Minibinder design against a Bacteroidota DUF4440 domain-containing protein

The site on this DUF4440 domain-containing protein from Bacteroidota is made largely of β-strands, where aromatic and aliphatic side chains lie next to aspartates, serines and amides. A binder has to cover the nonpolar patches without leaving the polar groups buried and unpaired. All structures and binding changes described here are computational predictions, not observations.

Target sequence: MTKTIFICLYFICILCSCNTTPDPAQIDKWKQEIVNAEHAFAKLVSEEGIHKGFTTFAADDAVLMRNNQFIAGKSAIDTLYNGTNATNLQWAPDFVDVSASGDLGYTYGSFTVTSVDSTGNTIENRGVFHTVWQRQADGTWKYVWD

Starting binder, 66 residues: MKKQPPLSPEEERALEEEFDSAYEQLDPKDRGIVIRVFRRIAESGHPPAELQFYAERAMALAAEEQ

Predicted complex (target, then binder):
Amino acid sequence: MTKTIFICLYFICILCSCNTTPDPAQIDKWKQEIVNAEHAFAKLVSEEGIHKGFTTFAADDAVLMRNNQFIAGKSAIDTLYNGTNATNLQWAPDFVDVSASGDLGYTYGSFTVTSVDSTGNTIENRGVFHTVWQRQADGTWKYVWD
Amino acid sequence: MKKQPPLSPEEERALEEEFDSAYEQLDPKDRGIVIRVFRRIAESGHPPAELQFYAERAMALAAEEQ
């Protein structure tokens, strides 16, 4: 009787410990959600322009770095891009990672800006982007750094 | 898997100058927003090297203000 009771308690403790381990499938799910958010962000910019895309996907406390200046907060980002309806920016992530708790995601990749020079030729300028995504209370993702 | 090399001293100086210049120009009442973002990034433990450097710089500046 006594040994049987200890065996049952031992199995219960083992099961509880296993339940605290991060699930690799959950990590992969979060990574896919972040990649999807990045693609949805790029799609909205391509369809409705920089202002609409960057304000829609901004977290309330999001920060941009532009021309060596911090643009701090969604309201400031909205003001920055007011009247900026350009759609000539394209990107996709080459890398994704996520924190163990799933609270933050990291992407980086290349972007392309397409323009026309003074002679009418199409030119493409490329750069690298880095984005930090934050999982919202409703399970959606918004950027906090771009 | 891509491995990112460590930042060179030149890259670190450039990042520090960019951060400090942007931080100095920012309205002081908005600096808390930047510090909170980078504190969260520092605590996550996986940022790319440039963001890790910015996060460390943000934490150093926050400590100096106390």
């Amino acid at each position: 009787m006594t040994k049987t009771i200890f065996i049952c308690l031992y199995f219960i403790c083992i099961l509880c410990s296993c339940n605290t381990t991060p699930d690799p499938a959950q990590i992969d799910k979060w990574k896919q959600e972040i990649v999807n958010a990045e693609h949805a962000f790029a799609k909205l910019v391509s369809e409705e322009g920089i202002h609409k895309g960057f304000t829609t996907f901004a977290a309330d406390d999001a920060v941009l770095m532009r021309n060596n200046q911090f643009i701090a907060g969604k309201s400031a980002i909205d003001t920055l891009y007011n009247g900026t309806n350009a759609t000539n920016l394209q990107w996709a992530p080459d890398f994704v990672d996520v924190s163990a708790s799933g609270d933050l995601g990291y992407t980086y990749g290349s972007f392309t800006v397409t323009s026309v020079d003074s002679t009418g030729n199409t030119i493409e300028n490329r750069g690298v982007f880095h984005t930090v995504w934050q999982r919202q209370a409703d399970g959606t993702w918004k950027y906090v750094w771009d | 898997m891509k491995k990112q090399p460590p930042l060179s001293p030149e890259e670190e100086r450039a990042l520090e100058e960019e951060f400090d210049s942007a931080y100095e120009q920012l309205d002081p009442k908005d600096r808390g927003i930047v510090i909170r973002v980078f504190r969260r990034i520092a605590e996550s433990g996986h940022p790319p090297a440039e963001l890790q450097f910015y996060a460390e710089r943000a934490m150093a500046l926050a400590a100096e203000e106390q």

The starting binder has three helices. Its first lies against the target's Phe70, its second runs past Val63, Val132 and Leu104, and its third reaches Met65 and Trp145. Below, residues numbered 58 or lower are the binder's, and those numbered 61 or higher are the target's. Each round is compared with the parent sequence, the best design up to that point, and its replacements are discarded unless they are said to be kept.

Round 1 combines p.Leu26Tyr and p.Glu50Asp, and predicted affinity is far lower. In the loop after helix 1, Tyr26 keeps the leucine's contact with the target's Phe70 and extends to Ala72. In helix 3, Asp50 hydrogen-bonds to His130, which the glutamate only grazed. These added contacts do not explain the loss.

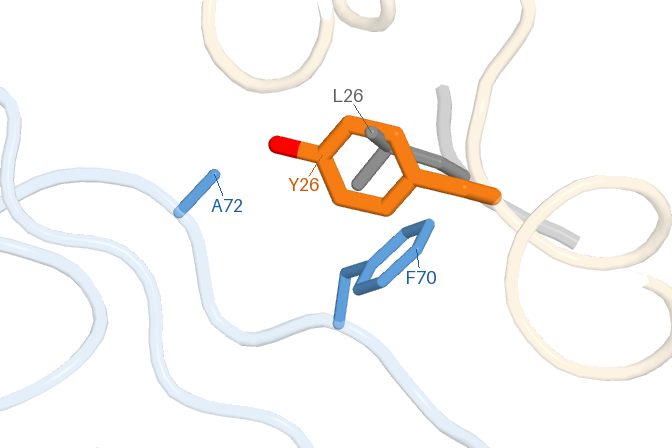
The p.Leu26Tyr replacement near Phe70 and Ala72, with the old side chain in gray, the new one in orange and target residues in blue. These views use one predicted model apiece and draw its polar contacts as dashes; the text counts only contacts that most of the models share.

In round 2, p.Ala22Leu with p.Ser44Asp is predicted to impair binding. Leu22 in helix 1 adds the target's Asn68 to the alanine's contacts with Met65, Gln69 and Phe70. Asp44 in helix 2 keeps the serine's hydrogen bond to Tyr106 and adds one to Ser99. However, Tyr23 leaves Phe70 and Gln25 loses its hydrogen bond to Gln69, suggesting that the bulkier residue 22 displaces its neighbours.

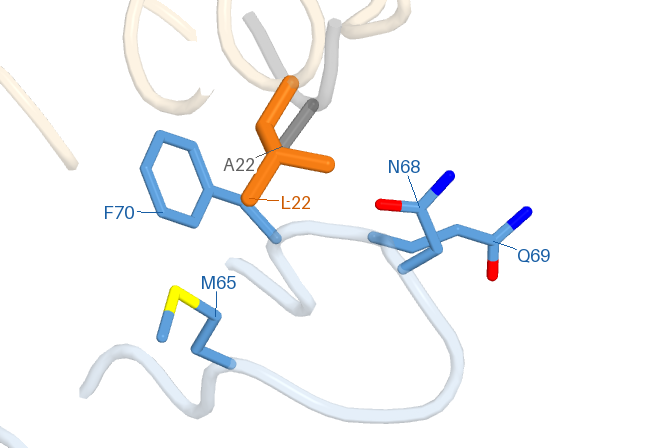
The p.Ala22Leu replacement beside the target's Met65, Asn68, Gln69 and Phe70.

Round 3 pairs p.Val37Ile with p.Glu50Asp, and computed binding goes down. Residue 37, in helix 2, shifts from the target's Val63 to Asp61 and Val144, while Arg40 loses its salt bridge to Asp103. This time Asp50 hardly meets His130. Both losing designs with Asp50 carry another replacement, so the aspartate is only a suspect.

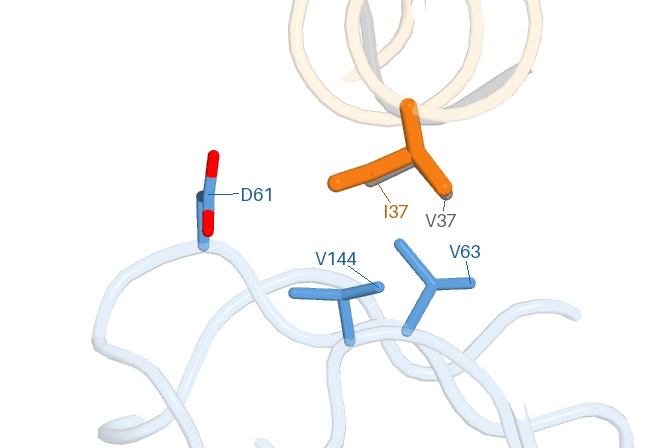
The p.Val37Ile replacement among the target's Asp61, Val63 and Val144.

With p.Glu18Arg and p.Val37Tyr in round 4, predicted affinity is much lower. The variant cannot be placed reliably on the target, so its contacts are unknown. In the parent sequence, Glu18 of helix 1 only brushes Met65 and Asn68, whereas Val37 rests against Val63. A tyrosine may be too large for that space.

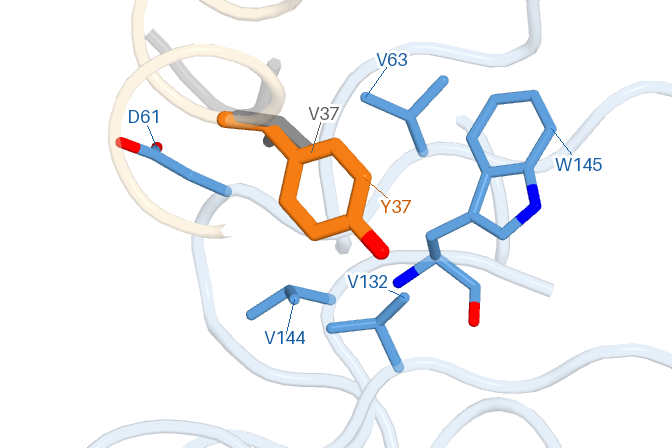
The p.Val37Tyr variant laid onto the earlier pose, with the target's Asp61, Val63, Val132, Val144 and Trp145.

Round 5 introduces p.Met1Gln and p.Glu50Thr, which together are predicted to improve binding. Met1 had no stable contact, but Gln1 lies against the target's Phe95 and Val96 and hydrogen-bonds to the Val96 backbone. The backbones of Lys2 and Gln4 now hydrogen-bond to Tyr108, and the small, uncharged Thr50 settles against His130. Anchoring the N-terminal tail plausibly helps, though either replacement could contribute. Both are kept in the new parent sequence.

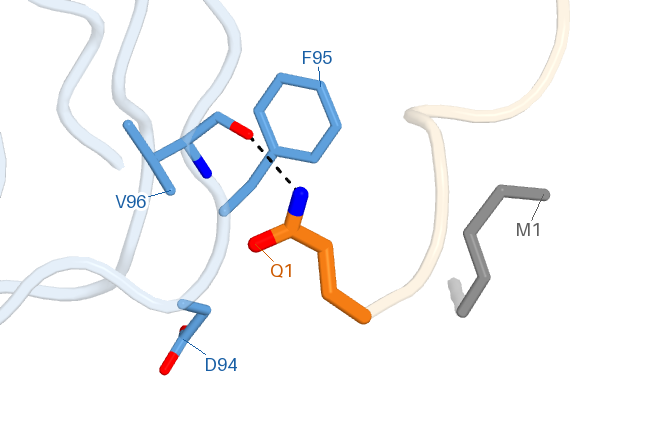
The p.Met1Gln replacement near the target's Asp94, Phe95 and Val96, with the old binder laid onto the new pose.

Round 6 tries p.Gln1Phe and p.Ala22Phe, and computed binding drops sharply. Phe1 touches the target's Asp94, Phe95 and Val96, but it has no side-chain amide and the hydrogen bond disappears. Phe22 reaches Met65 while losing the alanine's backbone hydrogen bond to Asn68. As with Leu22, Tyr23 comes away from Phe70, which again points to crowding.

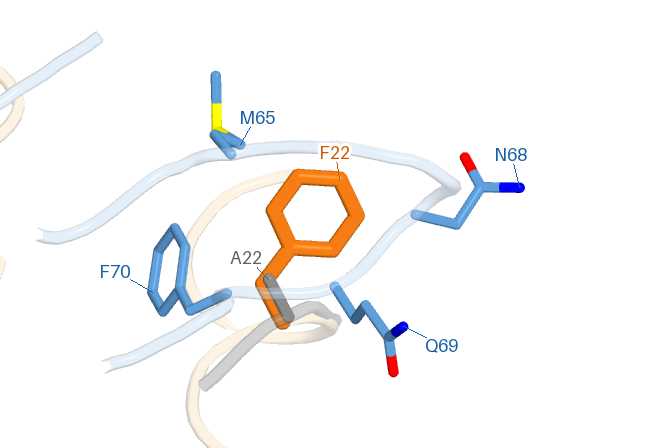
The p.Ala22Phe replacement against the target's Met65, Asn68, Gln69 and Phe70.

The round 7 pair, p.Pro47Phe and p.Tyr54Met, is predicted to diminish binding greatly. In the loop after helix 2, Phe47 spreads from the target's Tyr106 onto Leu104 and Val132. In helix 3, Met54 holds Trp145 but gives up the tyrosine's contact with Met65. Backbone hydrogen bonds from Gln4 to Tyr108 and from Ala22 to Asn68 also vanish, so the changes may unsettle the whole binder's fit.

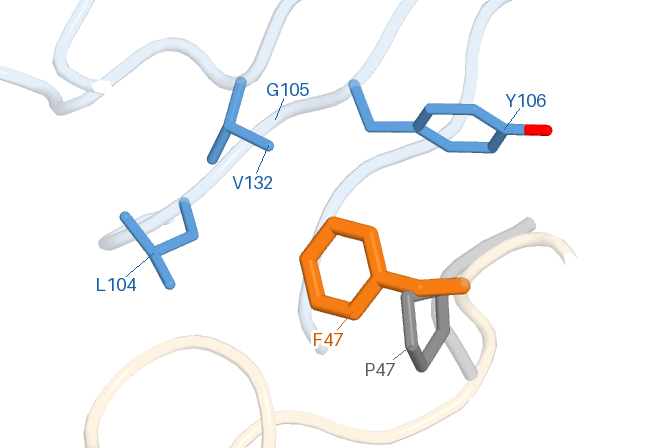
The p.Pro47Phe replacement beside the target's Leu104, Gly105, Tyr106 and Val132.

For p.Asp30Phe with p.Gly45Trp in round 8, predicted affinity is far lower. Phe30 in helix 2 stays as peripheral to the target's Ala72 as the aspartate was. Gly45 only skimmed Tyr106, whereas Trp45 covers Ser99, Leu104, Gly105 and Tyr106. The contacts offer no reason for the loss, though the turn after helix 2 may need glycine's backbone freedom.

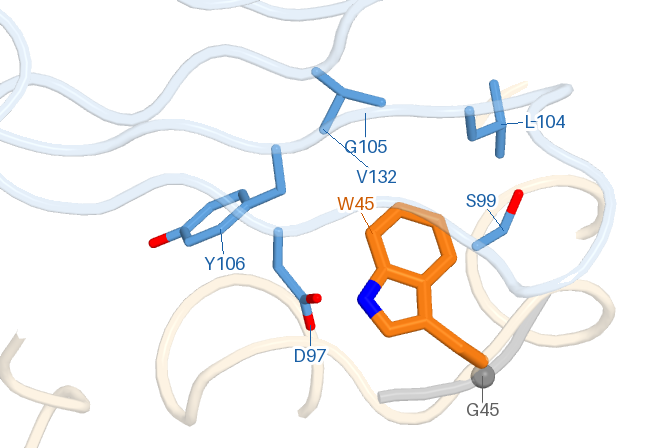
The p.Gly45Trp replacement with the target's Ser99, Leu104, Gly105 and Tyr106.

In round 9, p.Leu26Lys and p.Arg40Met are predicted to impair binding severely. The binder adopts a different pose, in which neither new residue holds a lasting contact. Leu26 had covered the target's Phe70, a poor partner for a flexible, charged substitute. Arg40 in helix 2 had leaned on Leu104, formed a salt bridge with Asp61 and hydrogen-bonded to Gln134, and methionine cannot replace that polar chemistry. Either loss could dislodge the binder.

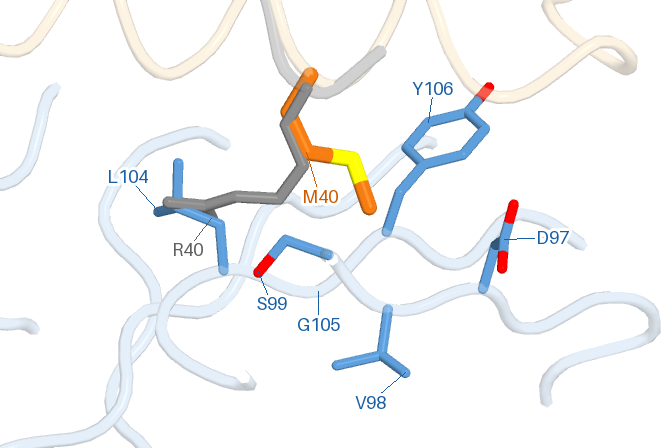
The p.Arg40Met replacement with the target's Asp97, Val98, Ser99, Leu104, Gly105 and Tyr106, the old binder laid onto the new pose.

Round 10 brings together p.Glu18Arg and p.Leu26Tyr, and computed binding goes down. Arg18 has only a faint contact with the target's Met65, on which Glu18 rested in the parent sequence. Tyr26 meets Phe70 just as leucine did, while Val37 loses Val144 and Leu51 loses Trp145. Each replacement has appeared in an earlier losing pair, but neither is isolated.

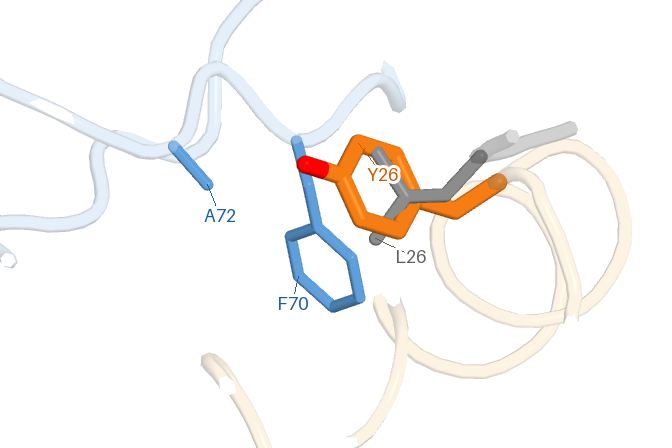
The p.Leu26Tyr replacement next to the target's Phe70 and Ala72.

Round 11 makes p.Ile33Leu and p.Phe38Leu, leaving predicted affinity about level. Both lie in helix 2 and retain their target partners, Asp61 and Ala72 for residue 33 and Trp145 for residue 38. Leucine seems to be an adequate nonpolar substitute here. The parent sequence stays as it is.

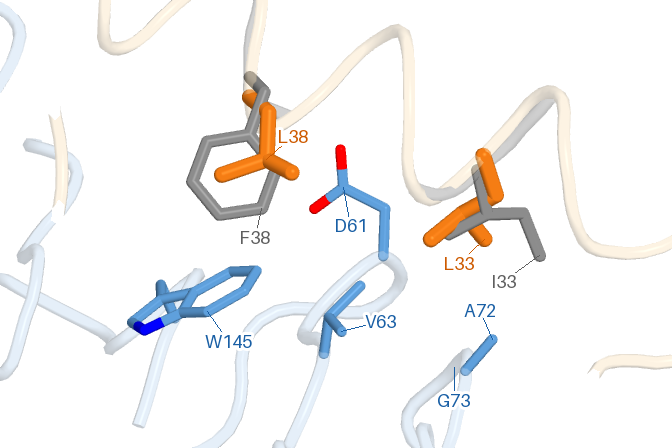
The p.Ile33Leu and p.Phe38Leu replacements with the target's Asp61, Val63, Ala72, Gly73 and Trp145.

With p.His46Leu and p.Ala58Leu in round 12, computed binding falls steeply. His46, in the loop after helix 2, was at the margin of the target's Asp97 and Tyr106, while Leu46 presses on Asp97, Val98 and Ser99. Residue 58 in helix 3 has no persistent target contact in either form. Tyr23 loses Phe70, and Ala22 and Gln25 lose their hydrogen bonds to Asn68. A nonpolar group on a largely polar patch, or altered packing within the binder, could be responsible.

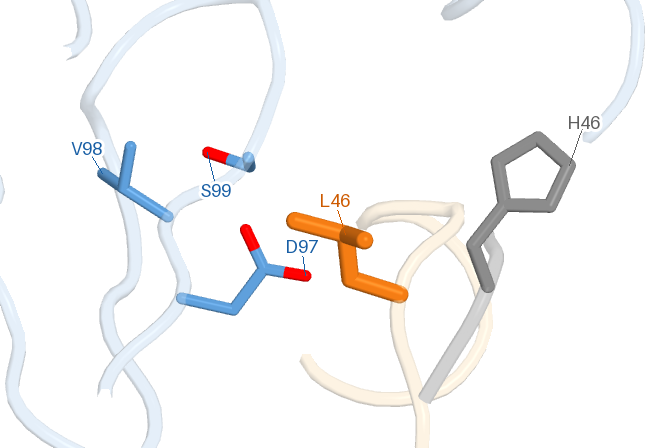
The p.His46Leu replacement by the target's Asp97, Val98 and Ser99, with the old binder laid onto the new pose.

Round 13 combines p.Val37Ile and p.Ser44Asp, and the pair is predicted to boost binding. With its extra carbon, Ile37 spans the target's Val63 and Val144, where the parent's valine reached only Val144. Asp44 trades contact with Leu104 for Ser99 and still hydrogen-bonds to Tyr106, a suitable donor for a carboxylate. Arg36 gains a salt bridge to Asp61, and Phe19 reaches Trp145. Both replacements are kept. Their losses in rounds 2 and 3 may reflect their partners there or the different parent sequence.

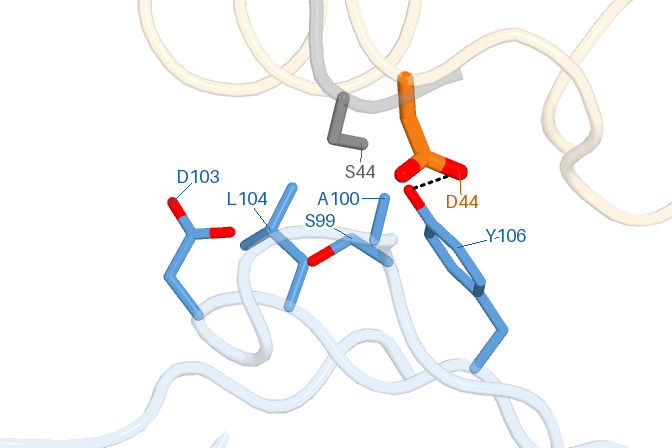
The p.Ser44Asp replacement among the target's Ser99, Ala100, Asp103, Leu104 and Tyr106.

Round 14 tests p.Phe38Val and p.Ile41Thr, and predicted affinity is much lower. Val38 still touches the target's Trp145, but Thr41 in helix 2 scarcely reaches Tyr106 and Val132, which isoleucine covered. Phe19 also loses Trp145, and Arg40 its hydrogen bond to Ser101. Shrinking both side chains probably leaves the nonpolar centre underfilled, with a hydroxyl poorly placed in it.

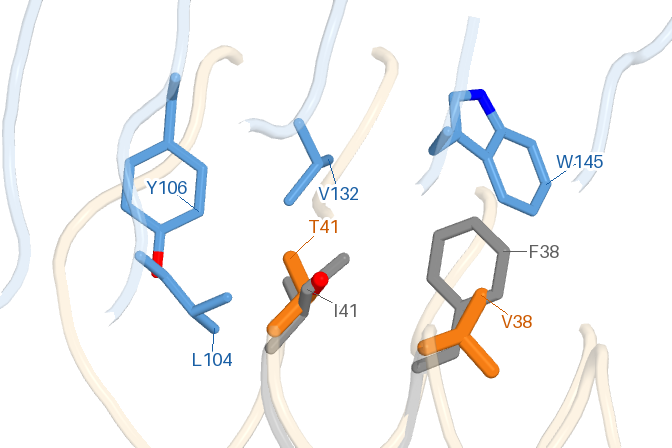
The p.Ile41Thr and p.Phe38Val replacements facing the target's Leu104, Tyr106, Val132 and Trp145.

In round 15, p.Gln1Met with p.Phe38Leu is predicted to diminish binding. Met1 lies along the target's Asp94, Phe95 and Val96 without the glutamine's hydrogen bond. Leu38 maintains contact with Trp145, although Phe19 moves from there to Met65. Since Leu38 was tolerated in round 11, the missing amide is the likelier cause.

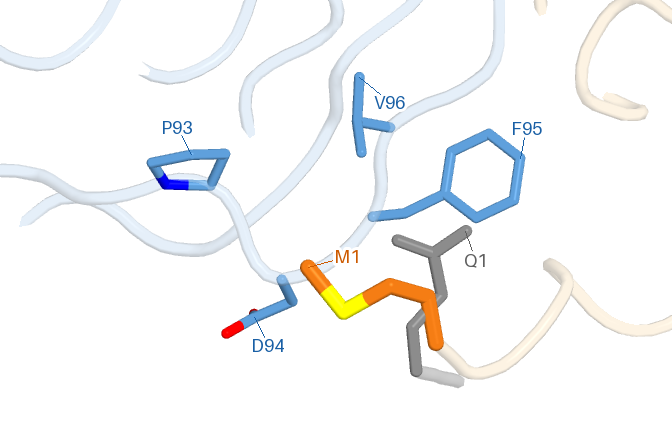
The p.Gln1Met replacement along the target's Pro93, Asp94, Phe95 and Val96.

Round 16 introduces p.Ile33Lys and p.Pro47Ala, and computed binding goes up. Ile33 touched only the target's Asp61, while Lys33 also reaches Ala72 and Gly73. Its charge may suit the nearby aspartate, though no salt bridge appears. Ala47 stays against Tyr106, and Asp44 gains a hydrogen bond to the Ala100 backbone, perhaps because the loop can relax without proline. Both replacements enter the parent sequence.

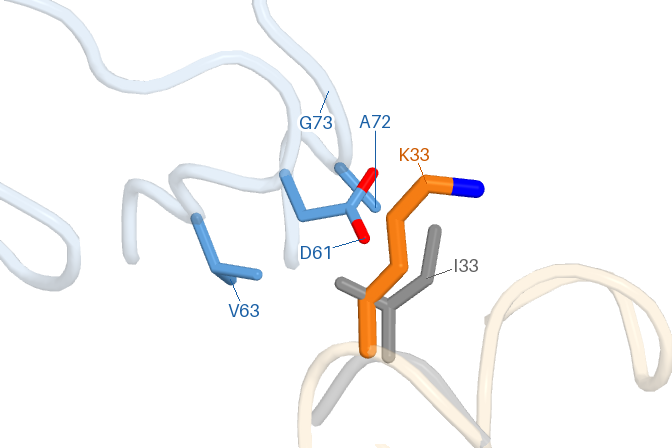
The p.Ile33Lys replacement near the target's Asp61, Val63, Ala72 and Gly73.

Round 17 applies p.Lys3Pro and p.Lys33Ile, with essentially no change in predicted affinity. Residue 3 of the tail remains at the fringe of the target's Phe95 and Tyr108. Ile33 retreats to Asp61 alone, and Asp30 loses Ala72. The lysine's added contacts thus look dispensable, hinting that Ala47 mattered more in round 16, unless Pro3 compensates. Neither replacement is kept.

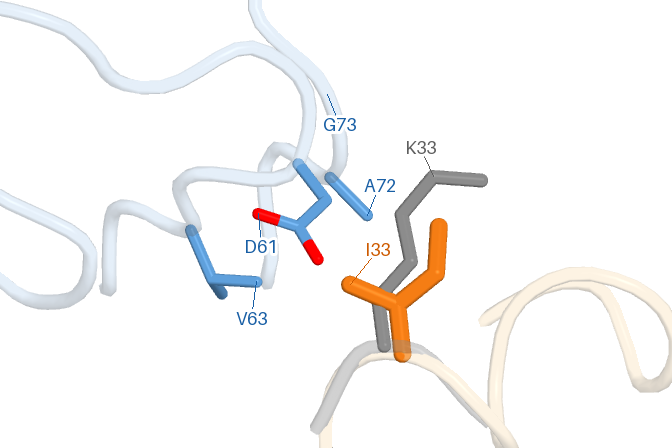
The p.Lys33Ile replacement with the target's Asp61, Val63, Ala72 and Gly73.

The round 18 replacements, p.Gln1Met and p.Gln4Arg, are predicted to impair binding. In the tail, Arg4 reproduces the glutamine's contacts with the target, including hydrogen bonds to Tyr108 and His130. Met1, however, loses Phe95 and the hydrogen bond to Val96, which it now only grazes. This agrees with the other rounds that removed Gln1.

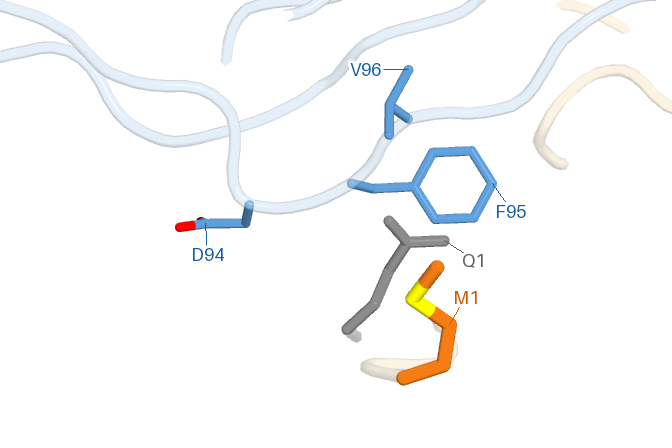
The p.Gln1Met replacement beside the target's Asp94, Phe95 and Val96.

With p.Lys3Glu and p.Leu26Met in round 19, computed binding holds roughly steady. The charge reversal falls on a residue that hardly engages the target's Phe95 and Tyr108. Met26 covers Phe70 as leucine did, consistent with a preference for a medium-sized nonpolar chain there. The parent sequence is retained.

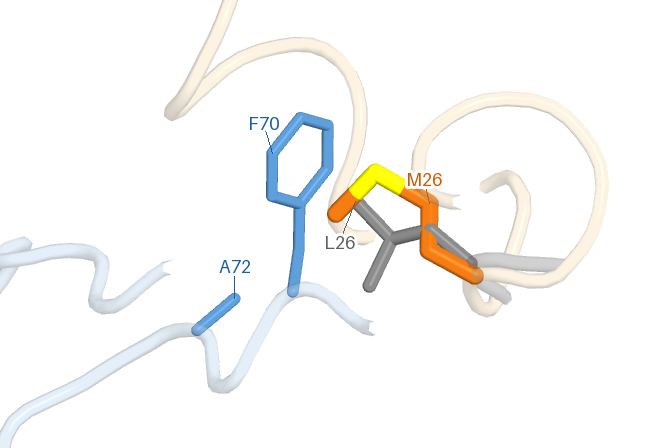
The p.Leu26Met replacement by the target's Phe70 and Ala72.

The best design overall comes from round 16 and carries p.Met1Gln, p.Ile33Lys, p.Val37Ile, p.Ser44Asp, p.Pro47Ala and p.Glu50Thr. Its predicted affinity is far higher than that of the starting binder, and its interface is modelled with confidence.

Final sequence: QKKQPPLSPEEERALEEEFDSAYEQLDPKDRGKVIRIFRRIAEDGHAPATLQFYAERAMALAAEEQ

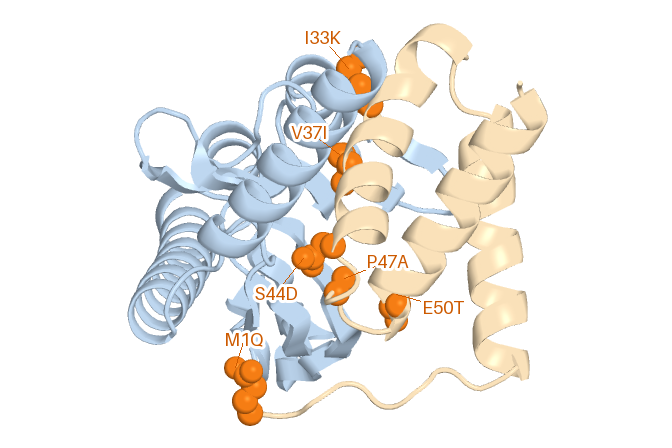
The final complex, with the target in pale blue, the binder in pale orange and side chains that differ from the start as orange spheres.

The predictions favor a closely fitted nonpolar centre, although every preference is inferred from paired replacements. The target's Phe70 is covered by the binder's Phe19, Tyr23, Val34, a small Ala22, and leucine or methionine at 26. Isoleucine suits position 37, against Val63 and Val144, and position 41, against Val132. Trp145 is met by Phe19, Tyr54, and phenylalanine or perhaps leucine at 38.

Around that centre, the predictions favor specific polar partners: Gln1 for the target's Val96 backbone, the tail's backbone for Tyr108, Arg36 for Asp61, Arg40 for Ser101 and Asp103, and Asp44 for Tyr106 and the Ala100 backbone. Small residues fit at 47 and 50, with alanine against Tyr106 and threonine against His130, while positions 3 and 33 appear permissive. The predictions argue against bulk at 22, large aromatics at 26, 37, 45 or 47, leucine at 46, aspartate at 50, shrinking 38 and 41 together, and nonpolar substitutes for Gln1 or Arg40. Touching more of this target often accompanies lower predicted affinity, so a new contact is most promising when it leaves the main anchors in place.